# Nanobody variants against a Flavobacterium recombinase domain-containing protein

The target is a recombinase domain-containing protein from Flavobacterium, possibly just one domain of it.

Target sequence: MINAALKKKIVTTLGKQYSGKIIEYLNKNGVYNQKGEPYSASSIQNIVGGRKNETVESHILNLLASEQKRLKLLKIKKSKIIKNK

Starting nanobody, numbered sequentially like the target: QVQLVESGGGLVQAGGSLRLSCAASRSDVTLISIGWYRQAPGKQRELVADIFLEALTDYADSVKGRFTIARDNAKNTAYLQMNSLKPEDTAVYYCNAHDRRNLGKELWGQGTQVTVSS

Modelled complex:
Amino acid sequence: MINAALKKKIVTTLGKQYSGKIIEYLNKNGVYNQKGEPYSASSIQNIVGGRKNETVESHILNLLASEQKRLKLLKIKKSKIIKNK
Amino acid sequence: QVQLVESGGGLVQAGGSLRLSCAASRSDVTLISIGWYRQAPGKQRELVADIFLEALTDYADSVKGRFTIARDNAKNTAYLQMNSLKPEDTAVYYCNAHDRRNLGKELWGQGTQVTVSS
């Protein structure tokens, strides 16, 4: 289950619009609810708020790791441009 | 059961440096966060630094620019490099981590004393 500290890191990494980003990621990975439909924003908000869903939780962690790597690479590229002008 | 093993504390003069280590007792776990809290006598335990997943770091304002946290995921180990130490950094430093498989449960080390003399 996601606790308050992890929720804060989700918001820091993905922004306040985190549920849309999570839903998009789940859809891209073929992860749907029990009816075979995309997760609703309210379902994602409930899971991020502590409702147990180990599959969605695992995909959220993978999304966070991927986003951190992307932002790190962008920071390195910006640093090189500044230094190597 | 995962244990956190801390090392690297001690006595150092003001302006000196120390490096703390925190290692998981098992290599088959994934720690999503590793960090340090500290507690001085008569004070509440406070966050010093943590690192979440690959790169999201958080530092107490009082240590920014002086302390650096890094992790080696292959060894389930984190390091806290503490530079420009001050007497007010004197505290017991506790390693803290979260296991990917048990997100609601915190792991704590036994603590290591850091003492900074004038």
């Amino acid at each position: 289950m996601i606790n308050a500290a992890l929720k804060k890191k989700i918001v820091t990494t993905l922004g306040k619009q985190y549920s849309g980003k999570i839903i998009e990621y789940l859809n891209k990975n073929g992860v749907y609810n029990q009816k075979g439909e995309p997760y609703s924003a309210s379902s994602i908000q409930n899971i991020v708020g502590g409702r147990k869903n180990e599959t969605v939780e695992s995909h959220i962690l993978n999304l966070l790791a991927s986003e951190q790597k992307r932002l790190k690479l962008l920071k390195i590229k910006k640093s090189k441009i500044i230094k190597n002008k | 059961q995962v244990q956190l093993v801390e090392s690297g504390g001690g006595l150092v003069q003001a302006g000196g440096s120390l490096r703390l280590s925190c290692a998981a007792s098992r290599s088959d776990v994934t720690l999503i966060s590793i960090g340090w809290y500290r507690q001085a006598p008569g004070k509440q335990r406070e966050l010093v630094a943590d690192i979440f997943l690959e790169a999201l770091t958080d530092y107490a304002d009082s240590v920014k620019g002086r302390f650096t946290i890094a992790r080696d995921n292959a060894k389930n180990t984190a390091y806290l490099q503490m530079n420009s130490l001050k007497p007010e950094d004197t505290a017991v430093y506790y390693c803290n981590a979260h296991d990917r498989r048990n997100l609601g449960k915190e792991l704590w080390g036994q603590g290591t004393q850091v003492t900074v003399s004038s």

Every structure and outcome here comes from computation, not experiment.

## Asparagine in place of Phe52

Problem: If asparagine in place of the binder's Phe52 were the only difference from the incumbent (the best design so far), would predicted binding remain the same?

Solution: No, it would fall sharply. Phe52, in the CDR2 loop, rests against the target's Leu6, Lys9 and Leu64, and its backbone hydrogen-bonds to Gln68. The variant cannot be placed reliably on the target. A small polar amide is probably a poor partner for two leucines and a lysine's hydrocarbon stem.

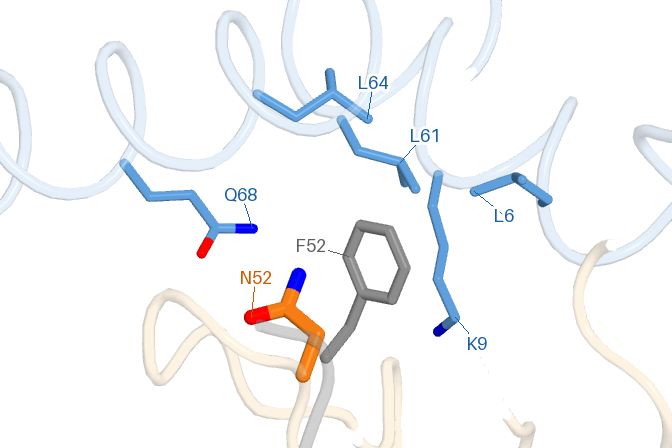
Asparagine (new, orange) in place of Phe52 (old, gray), laid onto the incumbent's pose, with target Leu6, Lys9 and Leu64 in blue. In every panel, a dashed line is a polar contact in that particular model; some don't hold up in repeat predictions, and the text doesn't count them.

## Leucine in place of Phe52

Problem: Could you tell me whether leucine in place of the binder's Phe52 is likely to hurt the interaction?

Solution: Yes, it is predicted to hurt, and the binding arrangement becomes uncertain. Leucine is hydrophobic too, but may lack the breadth to cover the target's Leu6, Lys9 and Leu64 as the flat ring does.

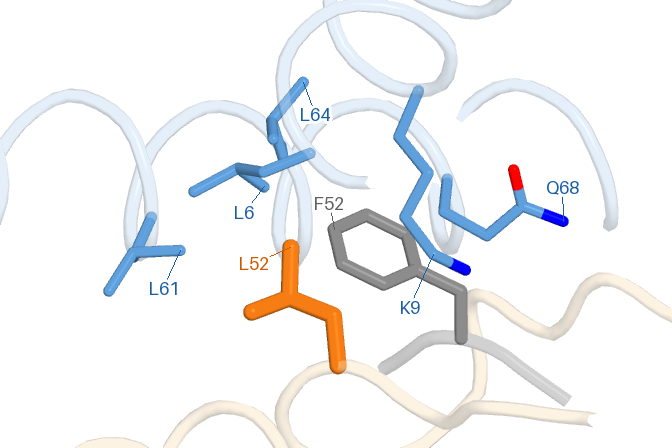
Leucine in place of Phe52, with target Leu6, Lys9 and Leu64.

## Glycine in place of Phe52

Problem: Does glycine in place of Phe52 make this binder stickier?

Solution: No, it is predicted to be less sticky, with no trustworthy pose. Glycine offers no side chain to the target's hydrophobic patch. It costs less than asparagine, so size alone does not explain these losses.

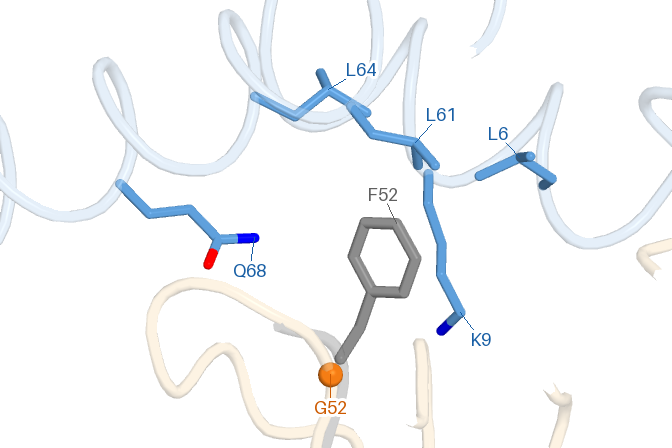
Glycine in place of Phe52, laid onto the incumbent's pose, with target Leu6, Lys9 and Leu64.

## Serine in place of Arg100

Problem: Weaker or stronger: the binder with serine in place of Arg100?

Solution: Weaker, in the prediction. Arg100, in CDR3, hydrogen-bonds to the target's Ser58 (side chain and backbone) and Asn62 while lying against Leu61. The variant has no dependable pose, and serine is presumably too short to do all these jobs.

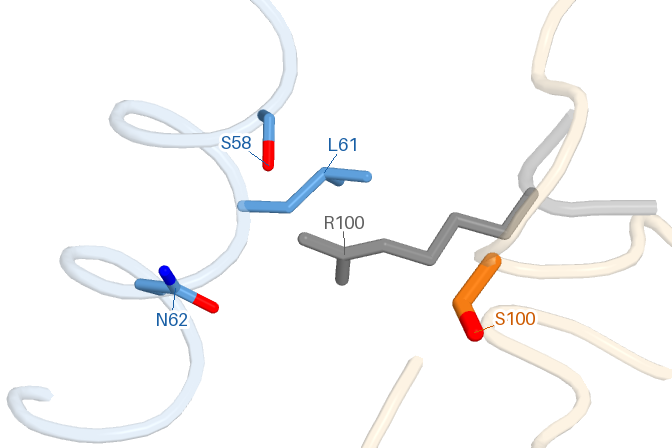
Serine in place of Arg100, with target Ser58, Leu61 and Asn62.

## Valine in place of Ala55

Problem: What consequence does valine in place of the binder's Ala55 have for binding?

Solution: Essentially none is predicted, and the incumbent stays. Ala55, in CDR2, makes a backbone hydrogen bond to the target's Gln68. Valine instead presses against Gln68 and Lys72, and the binder's Phe52 also loses its bond to Gln68. The added packing and lost bonds may cancel.

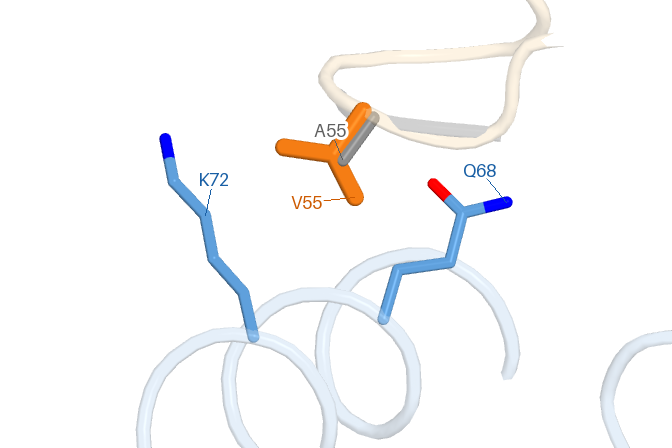
Valine in place of Ala55, with target Gln68 and Lys72.

## Aspartate in place of Glu54, leucine in place of His98

Problem: True or false: with aspartate in place of Glu54 and leucine in place of His98, the binder no longer binds as well as the incumbent.

Solution: True, predicted binding is far weaker, and no clear pose emerges. In the incumbent, Glu54 of CDR2 bonds through its backbone to the target's Gln68 and leans on Lys69, while His98 of CDR3 only grazes Asn3. This variant cannot separate the two replacements.

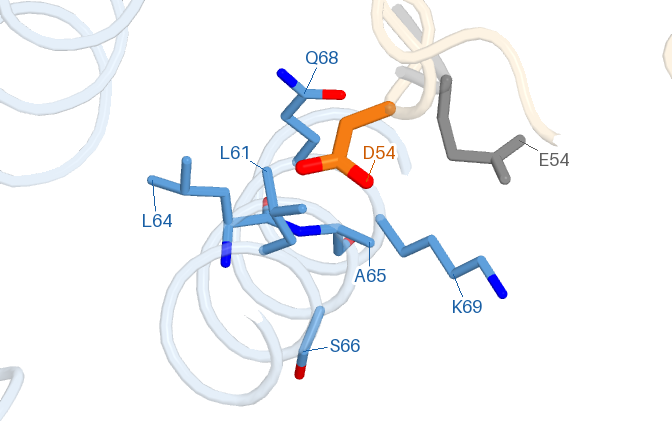
Aspartate in place of Glu54, laid onto the incumbent's pose, with target Ala65, Gln68 and Lys69.

## Phenylalanine in place of Ala55

Problem: If phenylalanine in place of the binder's Ala55 were the only difference, would binding remain the same?

Solution: No, it is predicted to increase, and this variant becomes the incumbent. Phe55 keeps alanine's backbone bond to the target's Gln68 and adds packing against Gln68 and Lys72. Elsewhere, the binder's Leu103 gains contact with target Glu57. The ring probably helps by covering those long side chains without giving up the bond, as valine does.

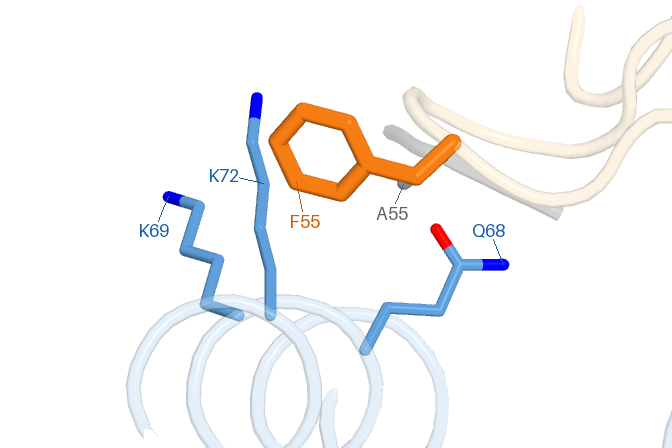
Phenylalanine in place of Ala55, with target Gln68, Lys69 and Lys72.

## Serine in place of Arg100, alongside Phe55

Problem: Now that the binder carries Phe55, is serine in place of Arg100 likely to hurt the interaction?

Solution: Yes, it is again predicted to hurt, leaving the pose in doubt. Arginine still engages the target's Ser58, Leu61 and Asn62 in the incumbent, and extra packing in CDR2 apparently cannot make up for removing it.

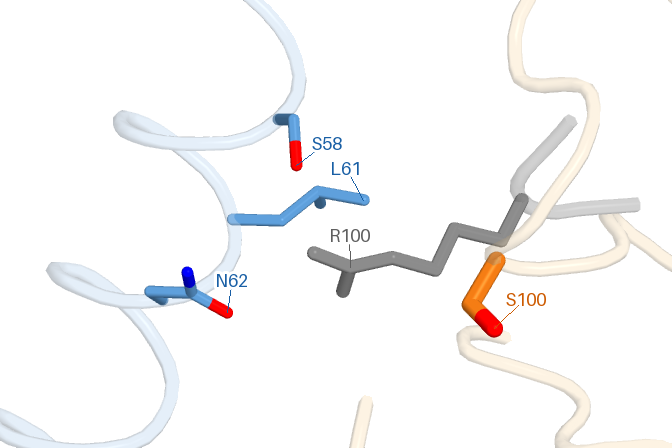
Serine in place of Arg100, with target Ser58, Leu61 and Asn62.

## Aspartate in place of Glu54

Problem: Does aspartate in place of Glu54, on its own, make this binder stickier?

Solution: No, it is predicted to be much less sticky, and cannot be positioned with confidence. In this incumbent, Glu54's only steady contact is its backbone bond to the target's Gln68, so lost side-chain contacts do not explain the drop. Aspartate holds its charge nearer the backbone, which may disturb the loop.

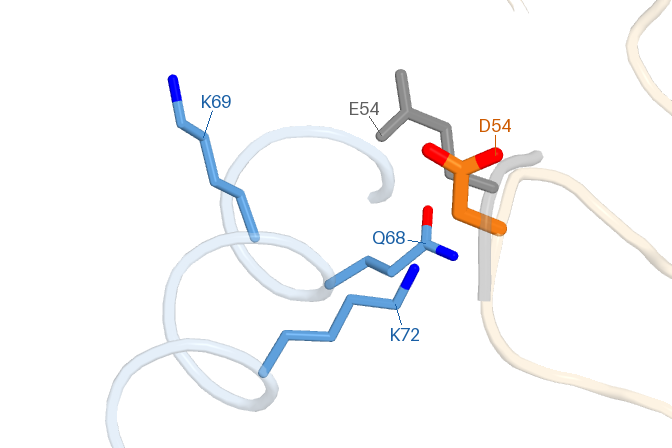
Aspartate in place of Glu54, with target Gln68, Lys69 and Lys72.

## Valine in place of Leu53

Problem: Weaker or stronger: the binder with valine in place of Leu53?

Solution: Much weaker, by prediction, with no convincing pose. Leu53, in CDR2, nestles against Leu64, Ala65 and Gln68 on a target helix. Valine is shorter and branches next to the backbone, so it probably cannot fill the same space.

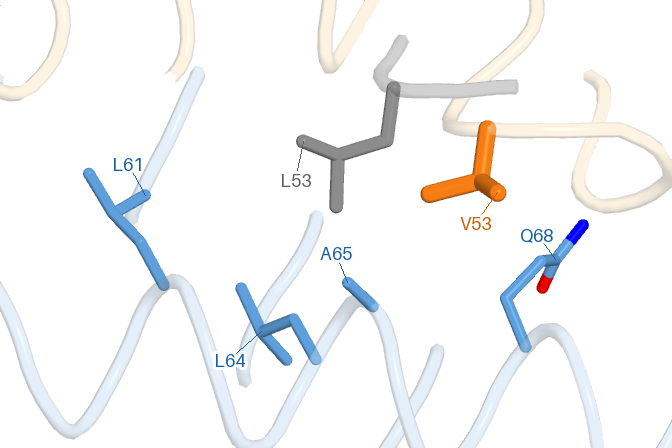
Valine in place of Leu53, with target Leu64, Ala65 and Gln68.

## Leucine in place of Glu54

Problem: What consequence does leucine in place of the binder's Glu54 have for binding?

Solution: Predicted binding becomes stronger, and the incumbent now carries Leu54 with Phe55. Leucine retains the backbone bond to the target's Gln68 and adds contact with Lys69. The gain comes despite two lost hydrogen bonds, from binder His98 to target Asn3 and between the backbones of binder Gly104 and target Met1.

Although a lysine is nearby, this position seems to reward hydrocarbon surface over negative charge. That fits leucine beating glutamate, and glutamate beating aspartate.

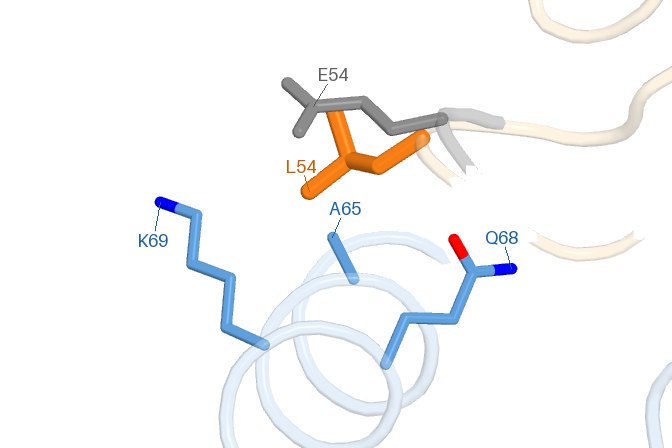
Leucine in place of Glu54, with target Ala65, Gln68 and Lys69.

## Isoleucine in place of Leu103, glutamine in place of Glu106

Problem: True or false: with isoleucine in place of Leu103 and glutamine in place of Glu106, the binder no longer binds as well as the incumbent.

Solution: False; it is predicted to bind better, and both CDR3 replacements are carried forward. In the preceding incumbent, Leu103 touches only the target's Leu61. Ile103 instead meets Met1, Ile2, Leu6 and Glu57, a largely hydrophobic group. Position 106 makes no lasting contact in either form. The wider packing is a plausible cause, but removing a charge could also matter, and neither replacement is tested alone.

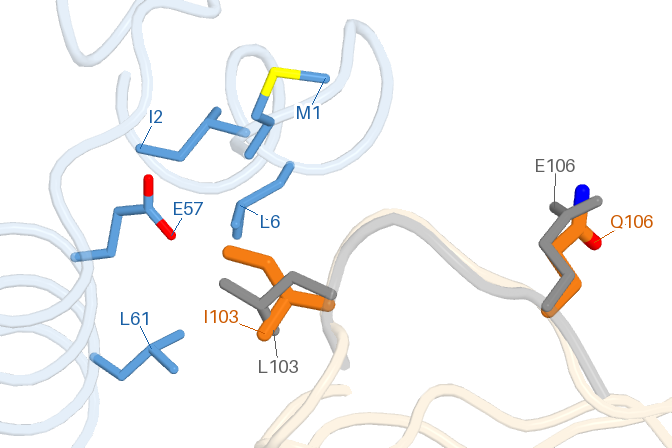
Isoleucine in place of Leu103 and glutamine in place of Glu106, with target Met1, Ile2, Leu6, Glu57 and Leu61.

## Methionine in place of Ile34

Problem: If methionine in place of the binder's Ile34 were the only difference, would binding remain the same?

Solution: Yes, predicted binding would be about the same, so the incumbent stays. Neither residue at this CDR1 position keeps contact with the target, which probably explains why the hydrophobic exchange matters little.

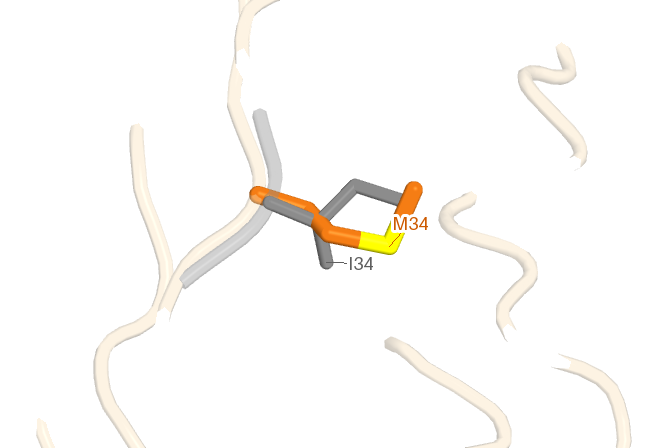
Methionine in place of Ile34, with no target residue close enough to be drawn.

## Lysine in place of Phe55, tyrosine in place of Arg100

Problem: Would you say that lysine in place of Phe55, with tyrosine in place of Arg100, is likely to hurt the binder's interaction?

Solution: Yes, the predicted harm is large, and the pose is unresolved. The incumbent's Phe55 lies against the target's Gln68, Lys69 and Lys72, where another lysine could be repelled. Tyrosine is unlikely to reproduce arginine's several bonds to target Ser58 and Asn62. Either replacement, or both, could be responsible.

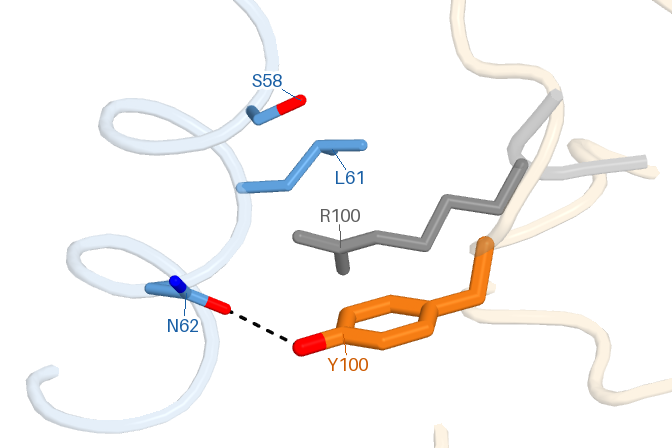
Tyrosine in place of Arg100, with target Ser58, Leu61 and Asn62.

## Leucine in place of Phe52, tyrosine in place of Phe55

Problem: Do leucine in place of Phe52 and tyrosine in place of Phe55 make this binder stickier?

Solution: No, it is predicted to be far less sticky, with no reliable placement. One ring facing the target's Leu6, Lys9 and Leu64 is removed, and the other, beside Gln68, Lys69 and Lys72, gains a hydroxyl. Leu52 alone is unfavorable in the starting design, so it probably contributes, but tyrosine's share is unknown.

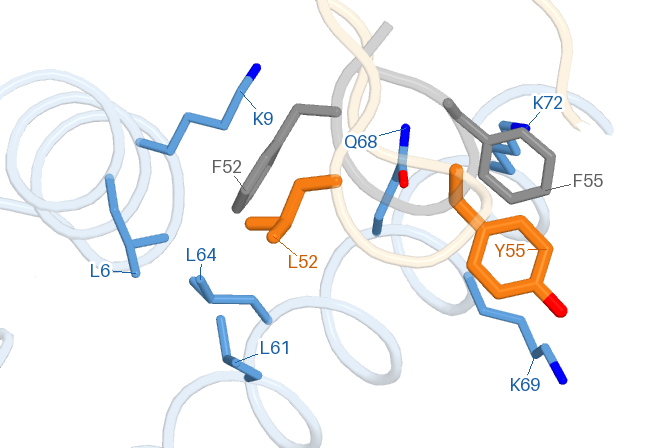
Leucine in place of Phe52 and tyrosine in place of Phe55, with target Leu6, Lys9, Leu64, Gln68, Lys69 and Lys72.

## Asparagine in place of Asp50, tryptophan in place of Phe52

Problem: Weaker or stronger: the binder with asparagine in place of Asp50 and tryptophan in place of Phe52?

Solution: Far weaker, as modelled, and no pose is well supported. Asp50, in CDR2, forms a salt bridge with the target's Lys9, which neutral asparagine cannot do. Tryptophan also enlarges the ring that sits against that lysine. The two effects cannot be told apart here.

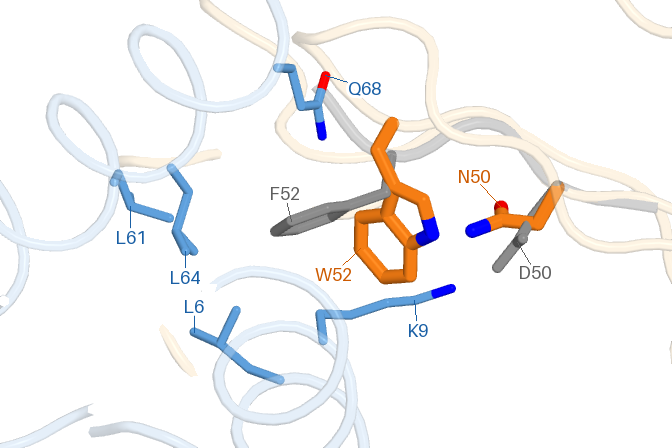
Asparagine in place of Asp50 and tryptophan in place of Phe52, laid onto the incumbent's pose, with target Leu6, Lys9 and Leu64.

## Tryptophan in place of Phe52

Problem: What consequence does tryptophan in place of the binder's Phe52 have by itself?

Solution: Predicted binding becomes much weaker, again without a credible pose. Tryptophan is enough to cause a large loss, so the preceding variant says little about Asp50. With smaller and larger residues both faring worse, the space among the target's Leu6, Lys9 and Leu64 seems closely matched to phenylalanine.

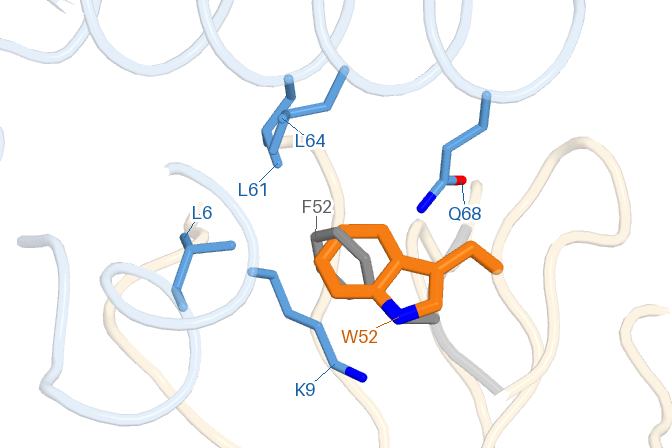
Tryptophan in place of Phe52, with target Leu6, Lys9 and Leu64.

## The resulting design

The best design overall carries leucine in place of Glu54, phenylalanine in place of Ala55, isoleucine in place of Leu103 and glutamine in place of Glu106. It is predicted to bind far better than the start, though confidence in its modelled interface is only moderate.

Final sequence: QVQLVESGGGLVQAGGSLRLSCAASRSDVTLISIGWYRQAPGKQRELVADIFLLFLTDYADSVKGRFTIARDNAKNTAYLQMNSLKPEDTAVYYCNAHDRRNIGKQLWGQGTQVTVSS

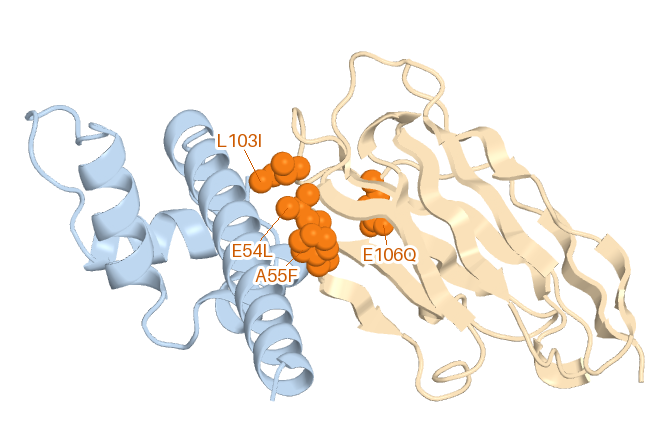
The whole final complex, with the target pale blue, the binder pale orange and the side chains that differ from the start as orange spheres.

## What this target wants from a binder

The predictions favor hydrophobic side chains of well-matched shape along the target's helices. In the binder's CDR2, that means phenylalanine at 52 against Leu6, Lys9 and Leu64, leucine at 53 against Leu64 and Ala65, leucine at 54 against Ala65 and Lys69, and phenylalanine at 55 against Gln68, Lys69 and Lys72. The backbones of 52, 54 and 55 all hydrogen-bond to the target's Gln68.

In CDR3, they favor arginine at 100, whose length and hydrogen-bond donors suit the target's Ser58, Leu61 and Asn62. Isoleucine at 103 covers the target's N-terminal residues, though it is supported only together with Gln106. The binder's Asp50 pairs with target Lys9, and its Ile32 and Leu56 add packing, but none is tested alone.

The predictions argue against shrinking or enlarging the binder's Phe52, and against valine at 53, aspartate at 54 and serine at 100. Even chemically conservative replacements can be costly on this surface.